A protein surface that mixes charged side chains with small nonpolar patches poses a twofold chemical problem: a binder must cover the nonpolar parts without stranding any charge away from water or a partner. The target here, a DUF1330 domain-containing protein from Litoribrevibacter, offered such a site, mostly along a helical stretch. All structures and effects on binding below were computed, so they are plausible estimates rather than measurements.

Target sequence: MAYEIHVGVRVEDEAGYQAYREGMYPILQKYQGDFVFDLSVDKLLKSPLEEAVNRVFIIRFCDQAKKEAFFSDPEYLAVRQQYFEPSVGYSAMLRAYDVESGIEG

Starting minibinder, 86 residues: NDEGLSPKEKFEKAKKEEFIPFVKIMEARRNAIIRALNRYYKGKAKKNPKNAKLILKILRILKRIVRKIISKIVMRRYKKMLKEIQ

Structure prediction before any mutation:
Amino acid sequence: MAYEIHVGVRVEDEAGYQAYREGMYPILQKYQGDFVFDLSVDKLLKSPLEEAVNRVFIIRFCDQAKKEAFFSDPEYLAVRQQYFEPSVGYSAMLRAYDVESGIEG
Amino acid sequence: NDEGLSPKEKFEKAKKEEFIPFVKIMEARRNAIIRALNRYYKGKAKKNPKNAKLILKILRILKRIVRKIISKIVMRRYKKMLKEIQ
């Protein structure tokens, strides 16, 4: 059963965020995770969030345990702290759920 | 307790036992500070619509500063841990 997380962020430093993506992606692959959607938001028409976001993405893992292991990986935490935290002004987990047919959309 | 562990095993144990819990504590502290800043400045902006844009700009700057400070603290701990393993 695949596990997906939907995340919205406000990127304030594009170069720093790019460095985050480059650093995190190999680690994400180690845990069999990948982006299934990665969207730049031009106009936010409706949102339950307290602040605006300009990037929305979905990451899929083969199960919740892999997602938890990825987010607890010390190398990932270092990359996140070095590049994500200084570059992103707001982030929110929109949803997290199991997906019955998570391979094909 | 490191008795009987290889250097690699000692490093992995320290990461799990020391660094990960430290990051969780620092993230919780960051979230608490940001939550307090949001409450104060969003409330102030609501009471003062004329200056709301400026007030919310100050809020964003302060939150970015908090994130940068927390990032530096966590990265200092990570680098120290790497040095101790040699």

The binder met the site with two helices. Each mutant was made from, and compared with, the current lead, which at first was the starting design.

The first mutant combined V to L at position 23 with V to E at position 74. On helix 1, V23 had rested on target L77, and on helix 2, V74 had rested on target Q81. With these substitutions introduced, binding was predicted to weaken sharply. No reliable binding pose emerged. Extra bulk or a partly buried charge could have been responsible.

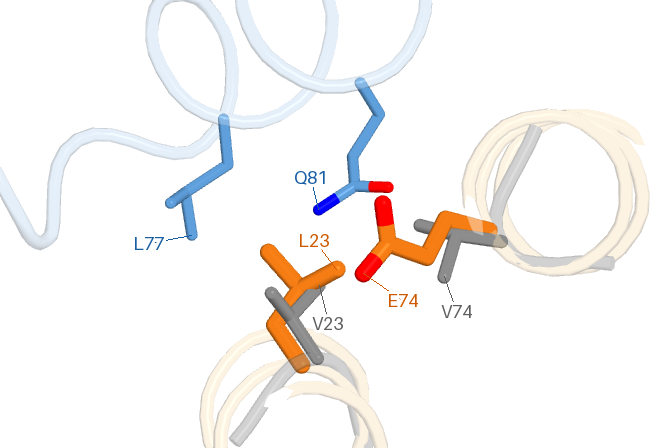
V to L at position 23 and V to E at position 74 near target L77 and Q81, with old side chains gray, new ones orange and target residues blue. These views use one predicted model apiece and draw its polar contacts as dashes; a bond that most other predictions lack is treated as absent in the text.

R to H at position 30 replaced a helix 1 arginine that formed a salt bridge with target E85, close to the like charge of target R80. The current lead was predicted to be much the better binder. The mutant could not be placed with confidence, perhaps because histidine, shorter and mostly neutral, could not sustain the bridge.

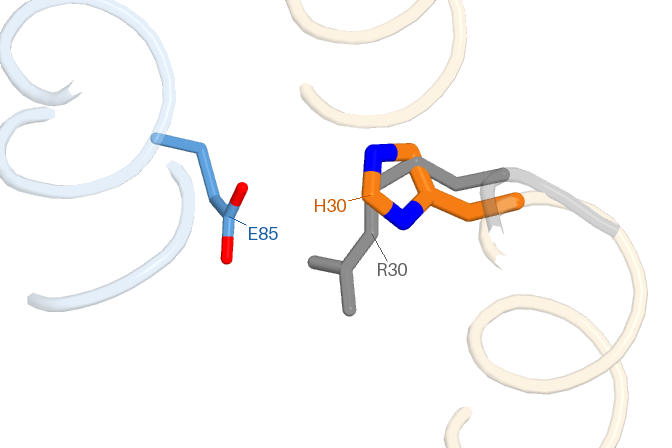
R to H at position 30, with target E85.

On helix 2, R to T at position 67 changed another partner of target E85, one that also hydrogen-bonded to the backbone of target V88. The modelled effect on target engagement was a large reduction. The pose became uncertain, and threonine was probably too short to supply either interaction.

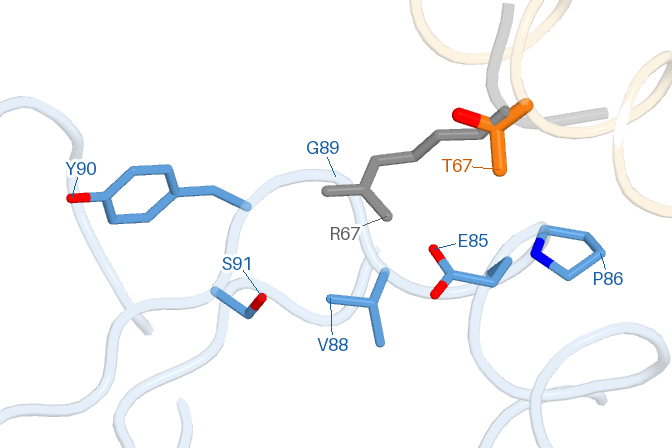
R to T at position 67, with target E85, P86, V88 and G89.

E to A at position 27 trimmed a helix 1 residue that only grazed target R80 and Q81. Given this substitution, the binder was expected to bind worse. A27 made no lasting contact, and binder K42 lost its salt bridge to target E51. The glutamate may have helped by offsetting nearby positive charge.

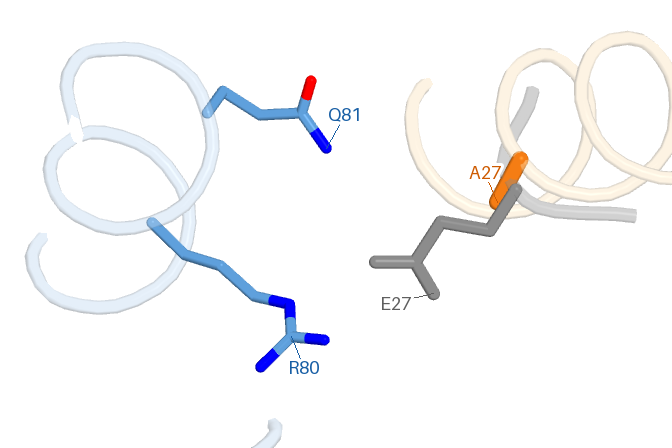
E to A at position 27, with target R80 and Q81.

M to R at position 75 altered a helix 2 side chain lying across target A78, Q81 and Q82. In that event, predicted affinity fell steeply. No dependable complex was found, suggesting that this patch accommodated nonpolar methionine far more readily than a large charged group.

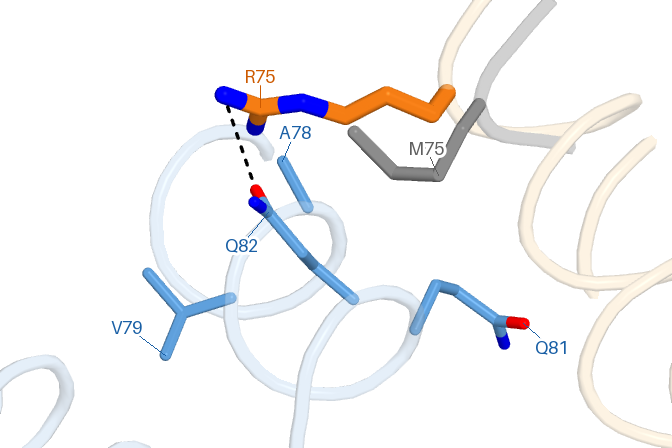
M to R at position 75, with target A78, Q81 and Q82.

K to R at position 42 exchanged a helix 1 lysine that formed salt bridges with target E50 and E51. With arginine in place, computed binding was stronger, and this mutant became the current lead. R42 bridged only to target E51, while binder K16 gained packing against target P74. Arginine's broad charged group may have paired with the carboxylate in a better geometry.

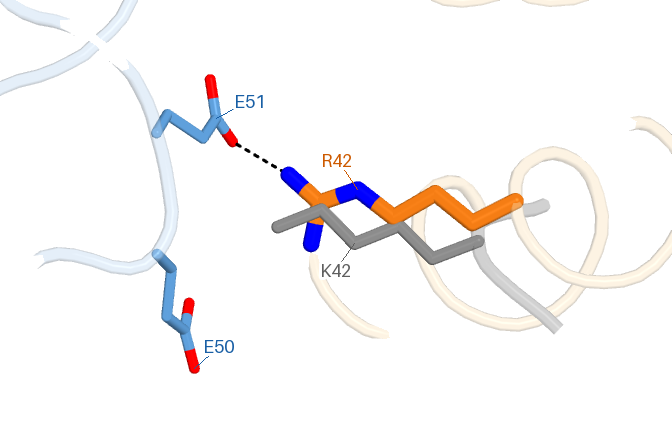
K to R at position 42, with target E50 and E51.

Next came K to R at position 16 with Y to A at position 78. The lysine had touched target P74, and the helix 2 tyrosine had covered target A78. Introducing both was predicted to weaken binding greatly, and left no trustworthy pose. Loss of the aromatic surface was a plausible cause, although neither substitution was tested alone.

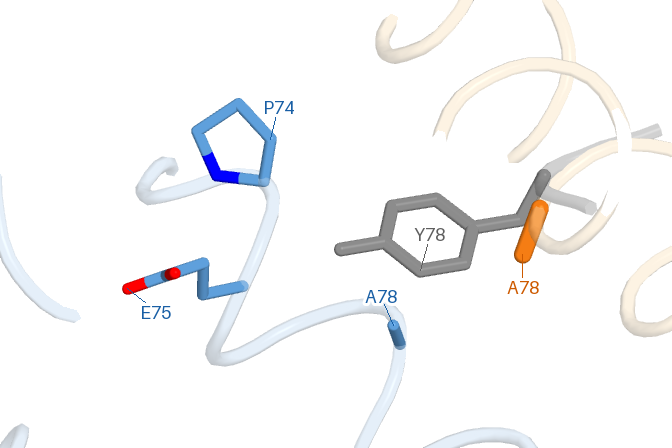
Y to A at position 78, with target P74, E75 and A78.

R to M at position 42 and R to N at position 67 replaced the arginines paired with target E51 and E85, respectively. The current lead remained the better predicted binder by far. The mutant had no well-defined placement. Losing salt bridges was the likely reason, consistent with the earlier threonine at 67, but each position's share was unknown.

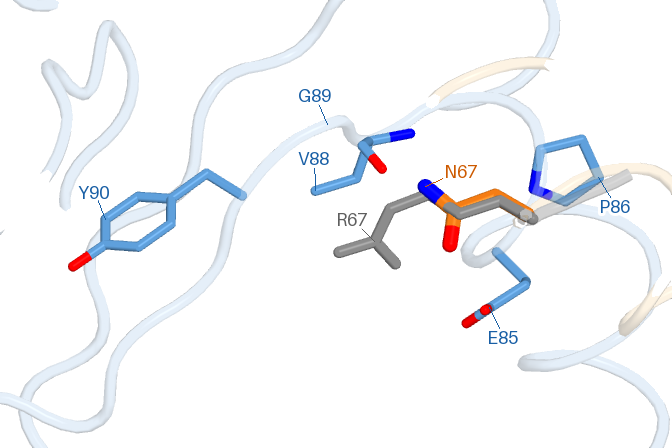
R to N at position 67, with target E85, V88 and G89.

Another mutant carried I to L at position 20 and E to Q at position 27. In the current lead, I20 on helix 1 lay against target S72, P74 and L77, and E27 hydrogen-bonded to target Q81. Modelled engagement was greatly reduced, with no convincing pose. Altered branching, the lost negative charge or both might have been to blame.

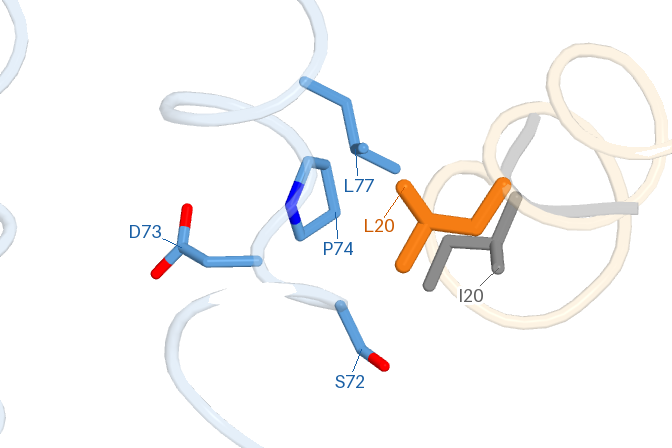
I to L at position 20, with target S72, P74 and L77.

I to L at position 34 concerned a helix 1 residue with no persistent target contact. Given leucine, the binder was expected to bind about as well, and the current lead was kept. L34 also stayed clear of the target, which probably explained the tolerance.

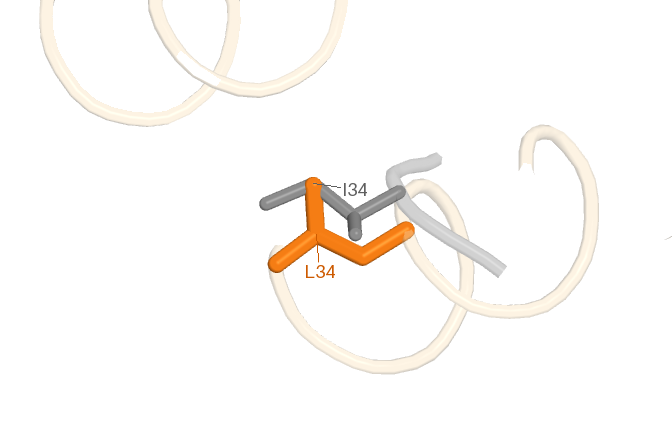
I to L at position 34, with no target residue near enough to draw.

F to I at position 19 and Y to R at position 78 exchanged one aromatic ring on each helix. These had covered target P74 and A78, respectively. Predicted affinity dropped sharply, and the binder's placement became unreliable. Flat rings may have suited these small nonpolar residues better than a branched or charged side chain did.

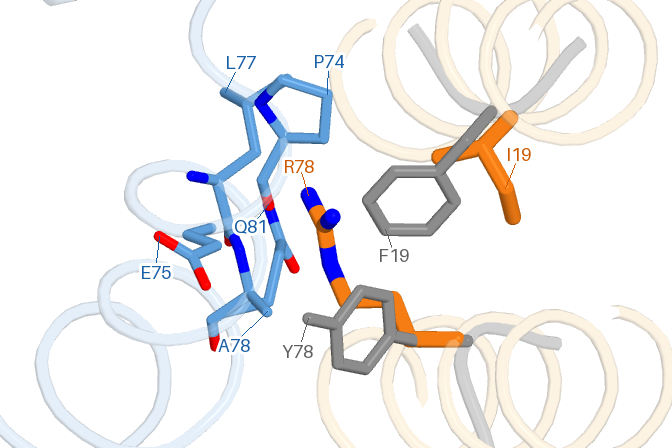
F to I at position 19 and Y to R at position 78, with target P74, L77 and A78.

N to D at position 38 was paired with M to Q at position 75. N38 on helix 1 had brushed target E51, while M75 had spanned target A78, Q81 and Q82. With both in place, computed binding was weaker. D38 sat near the like charges of target E50 and E51. Q75 hydrogen-bonded to the backbone of target A78 but kept its packing only on Q82. Repulsion and reduced packing could both have contributed.

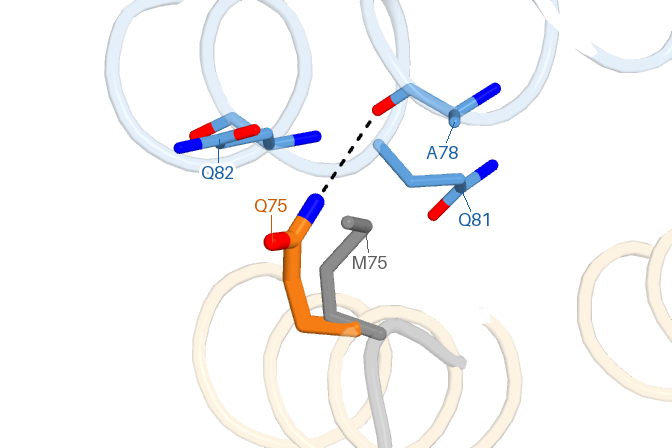
M to Q at position 75, with target A78, Q81 and Q82.

I to V at position 20 shortened the side chain resting on target S72, P74 and L77. Introducing it was predicted to improve binding, and this mutant became the current lead. V20 still touched target P74 and L77, and binder V23 gained contact with target Q81. Valine keeps isoleucine's branch near the backbone, and its smaller size may have let the helix settle closer.

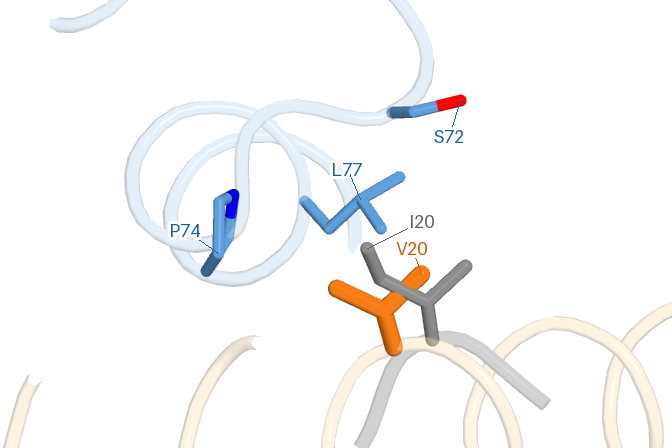
I to V at position 20, with target S72, P74 and L77.

E to Y at position 27 replaced a glutamate that now formed a salt bridge with target R80 and a hydrogen bond to target Q81. The current lead was predicted to bind far better, and the mutant lacked a credible pose. As with alanine and glutamine, the missing negative charge was a plausible cause, perhaps compounded by bulk.

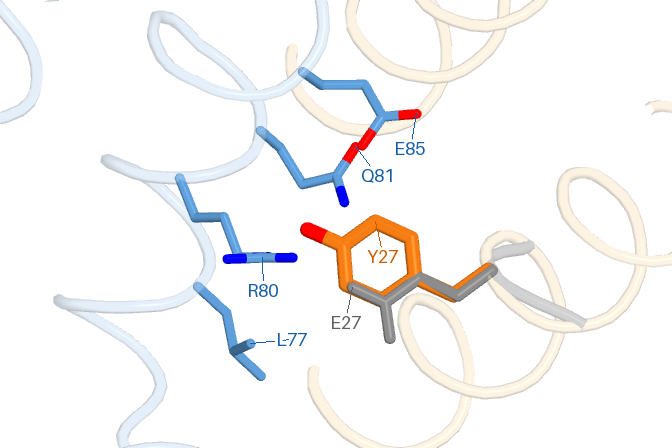
E to Y at position 27, with target L77, R80, Q81 and E85.

K to L at position 44 on helix 1 came with M to Y at position 81 on helix 2. Neither old residue had made lasting contact with the target. Modelled engagement improved, and both substitutions were carried forward. L44 stayed off the interface, whereas Y81 reached target P74. Binder V20 gained contact with target S72, while binder K15, V23 and K68 lost theirs with target P74, Q81 and P86, respectively. A ring lying against proline may have outweighed those losses, though L44 could also have contributed.

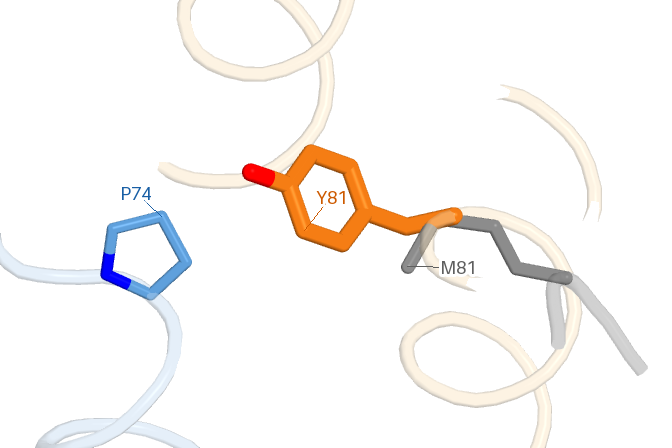
M to Y at position 81, with target P74.

V to I at position 74 added one carbon to a side chain resting on target Q81. Given isoleucine, the binder was expected to bind far worse. I74 still touched that glutamine, but binder S71 moved its hydrogen bond from the glutamine's backbone to its side chain. Binder R67 lost packing against target E85 and gained a hydrogen bond to the backbone of target G89. Extra bulk may have shifted helix 2, although the contacts hardly explained so large a loss.

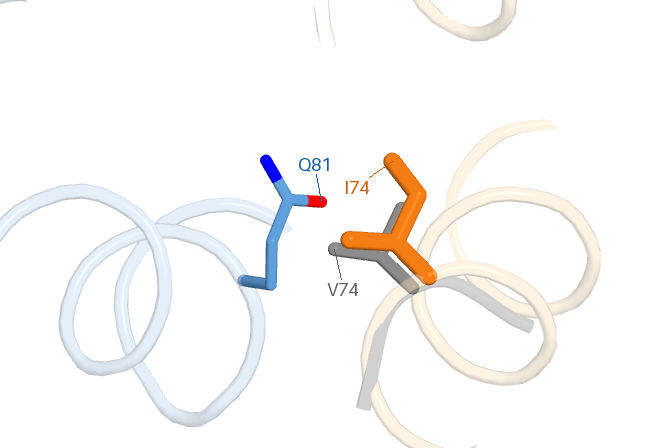
V to I at position 74, with target Q81.

L to K at position 82 changed a helix 2 residue with no sustained target contact. Predicted affinity decreased. K82 also stayed away, but binder K16 and Y81 lost contact with target P74, as did binder V20 with target S72. Binder K15 now met target P74 and E75, and binder E12 approached that glutamate's like charge. Leucine may have helped hold the helices in position.

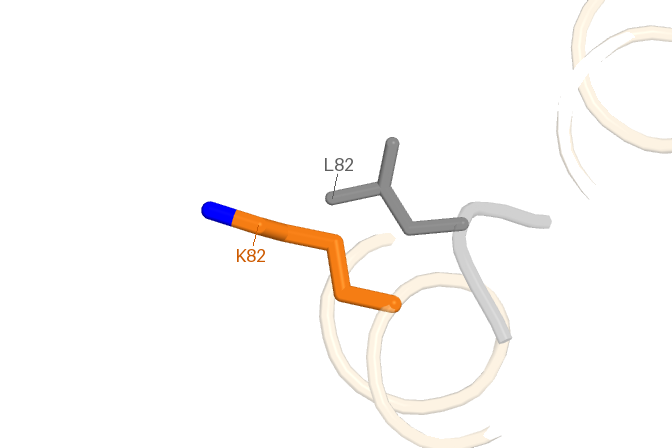
L to K at position 82, with no target residue near enough to draw.

Y to V at position 81 replaced the ring lying against target P74. With valine in place, computed binding was weaker. V81 no longer reached the target, although binder R30 and K68 gained packing against target E85 and P86, respectively. This suggested that the tyrosine itself had been useful.

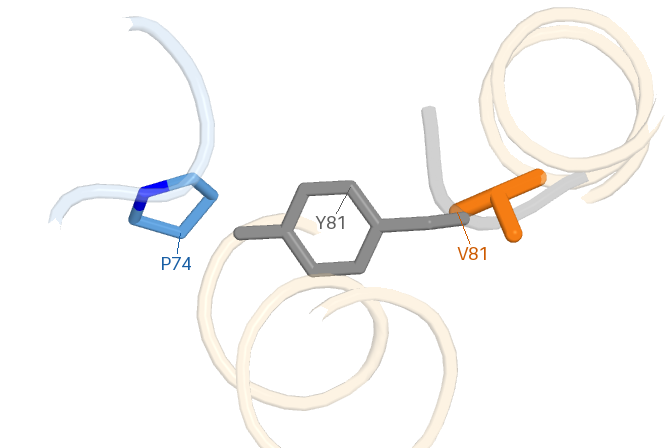
Y to V at position 81, with target P74.

The best design overall carried K to R at position 42, I to V at position 20, K to L at position 44 and M to Y at position 81. It was predicted to bind far better than the starting design, with a confidently modelled interface.

Final sequence: NDEGLSPKEKFEKAKKEEFVPFVKIMEARRNAIIRALNRYYRGLAKKNPKNAKLILKILRILKRIVRKIISKIVMRRYKKYLKEIQ

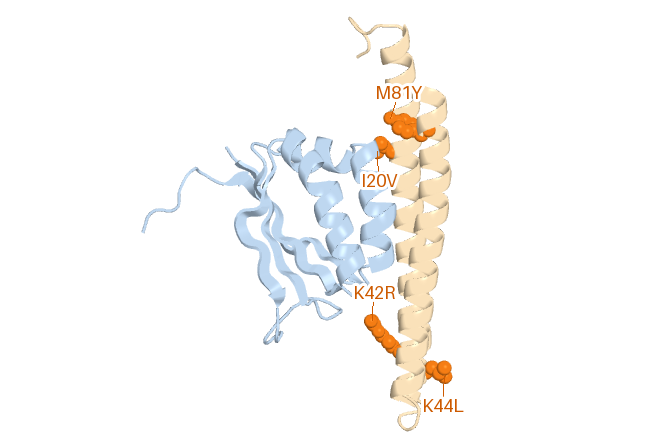
The final complex, with the target pale blue, the binder pale orange and the substituted side chains as orange spheres.

For this target, the predictions favored a closely fitted nonpolar center bordered by paired charges. On the binder, that meant arginines at 30 and 67 facing target E85, arginine at 42 facing target E51, and glutamate at 27 near target R80 and Q81. The center favored compact valines at 20 and 74, methionine at 75 and tyrosine at 81. Valine at 23 and aromatic rings at 19 and 78 also seemed worth keeping, though these were changed only in double mutants. The predictions argued against removing the paired charges, enlarging position 74, or placing a positive charge at 75 or 82.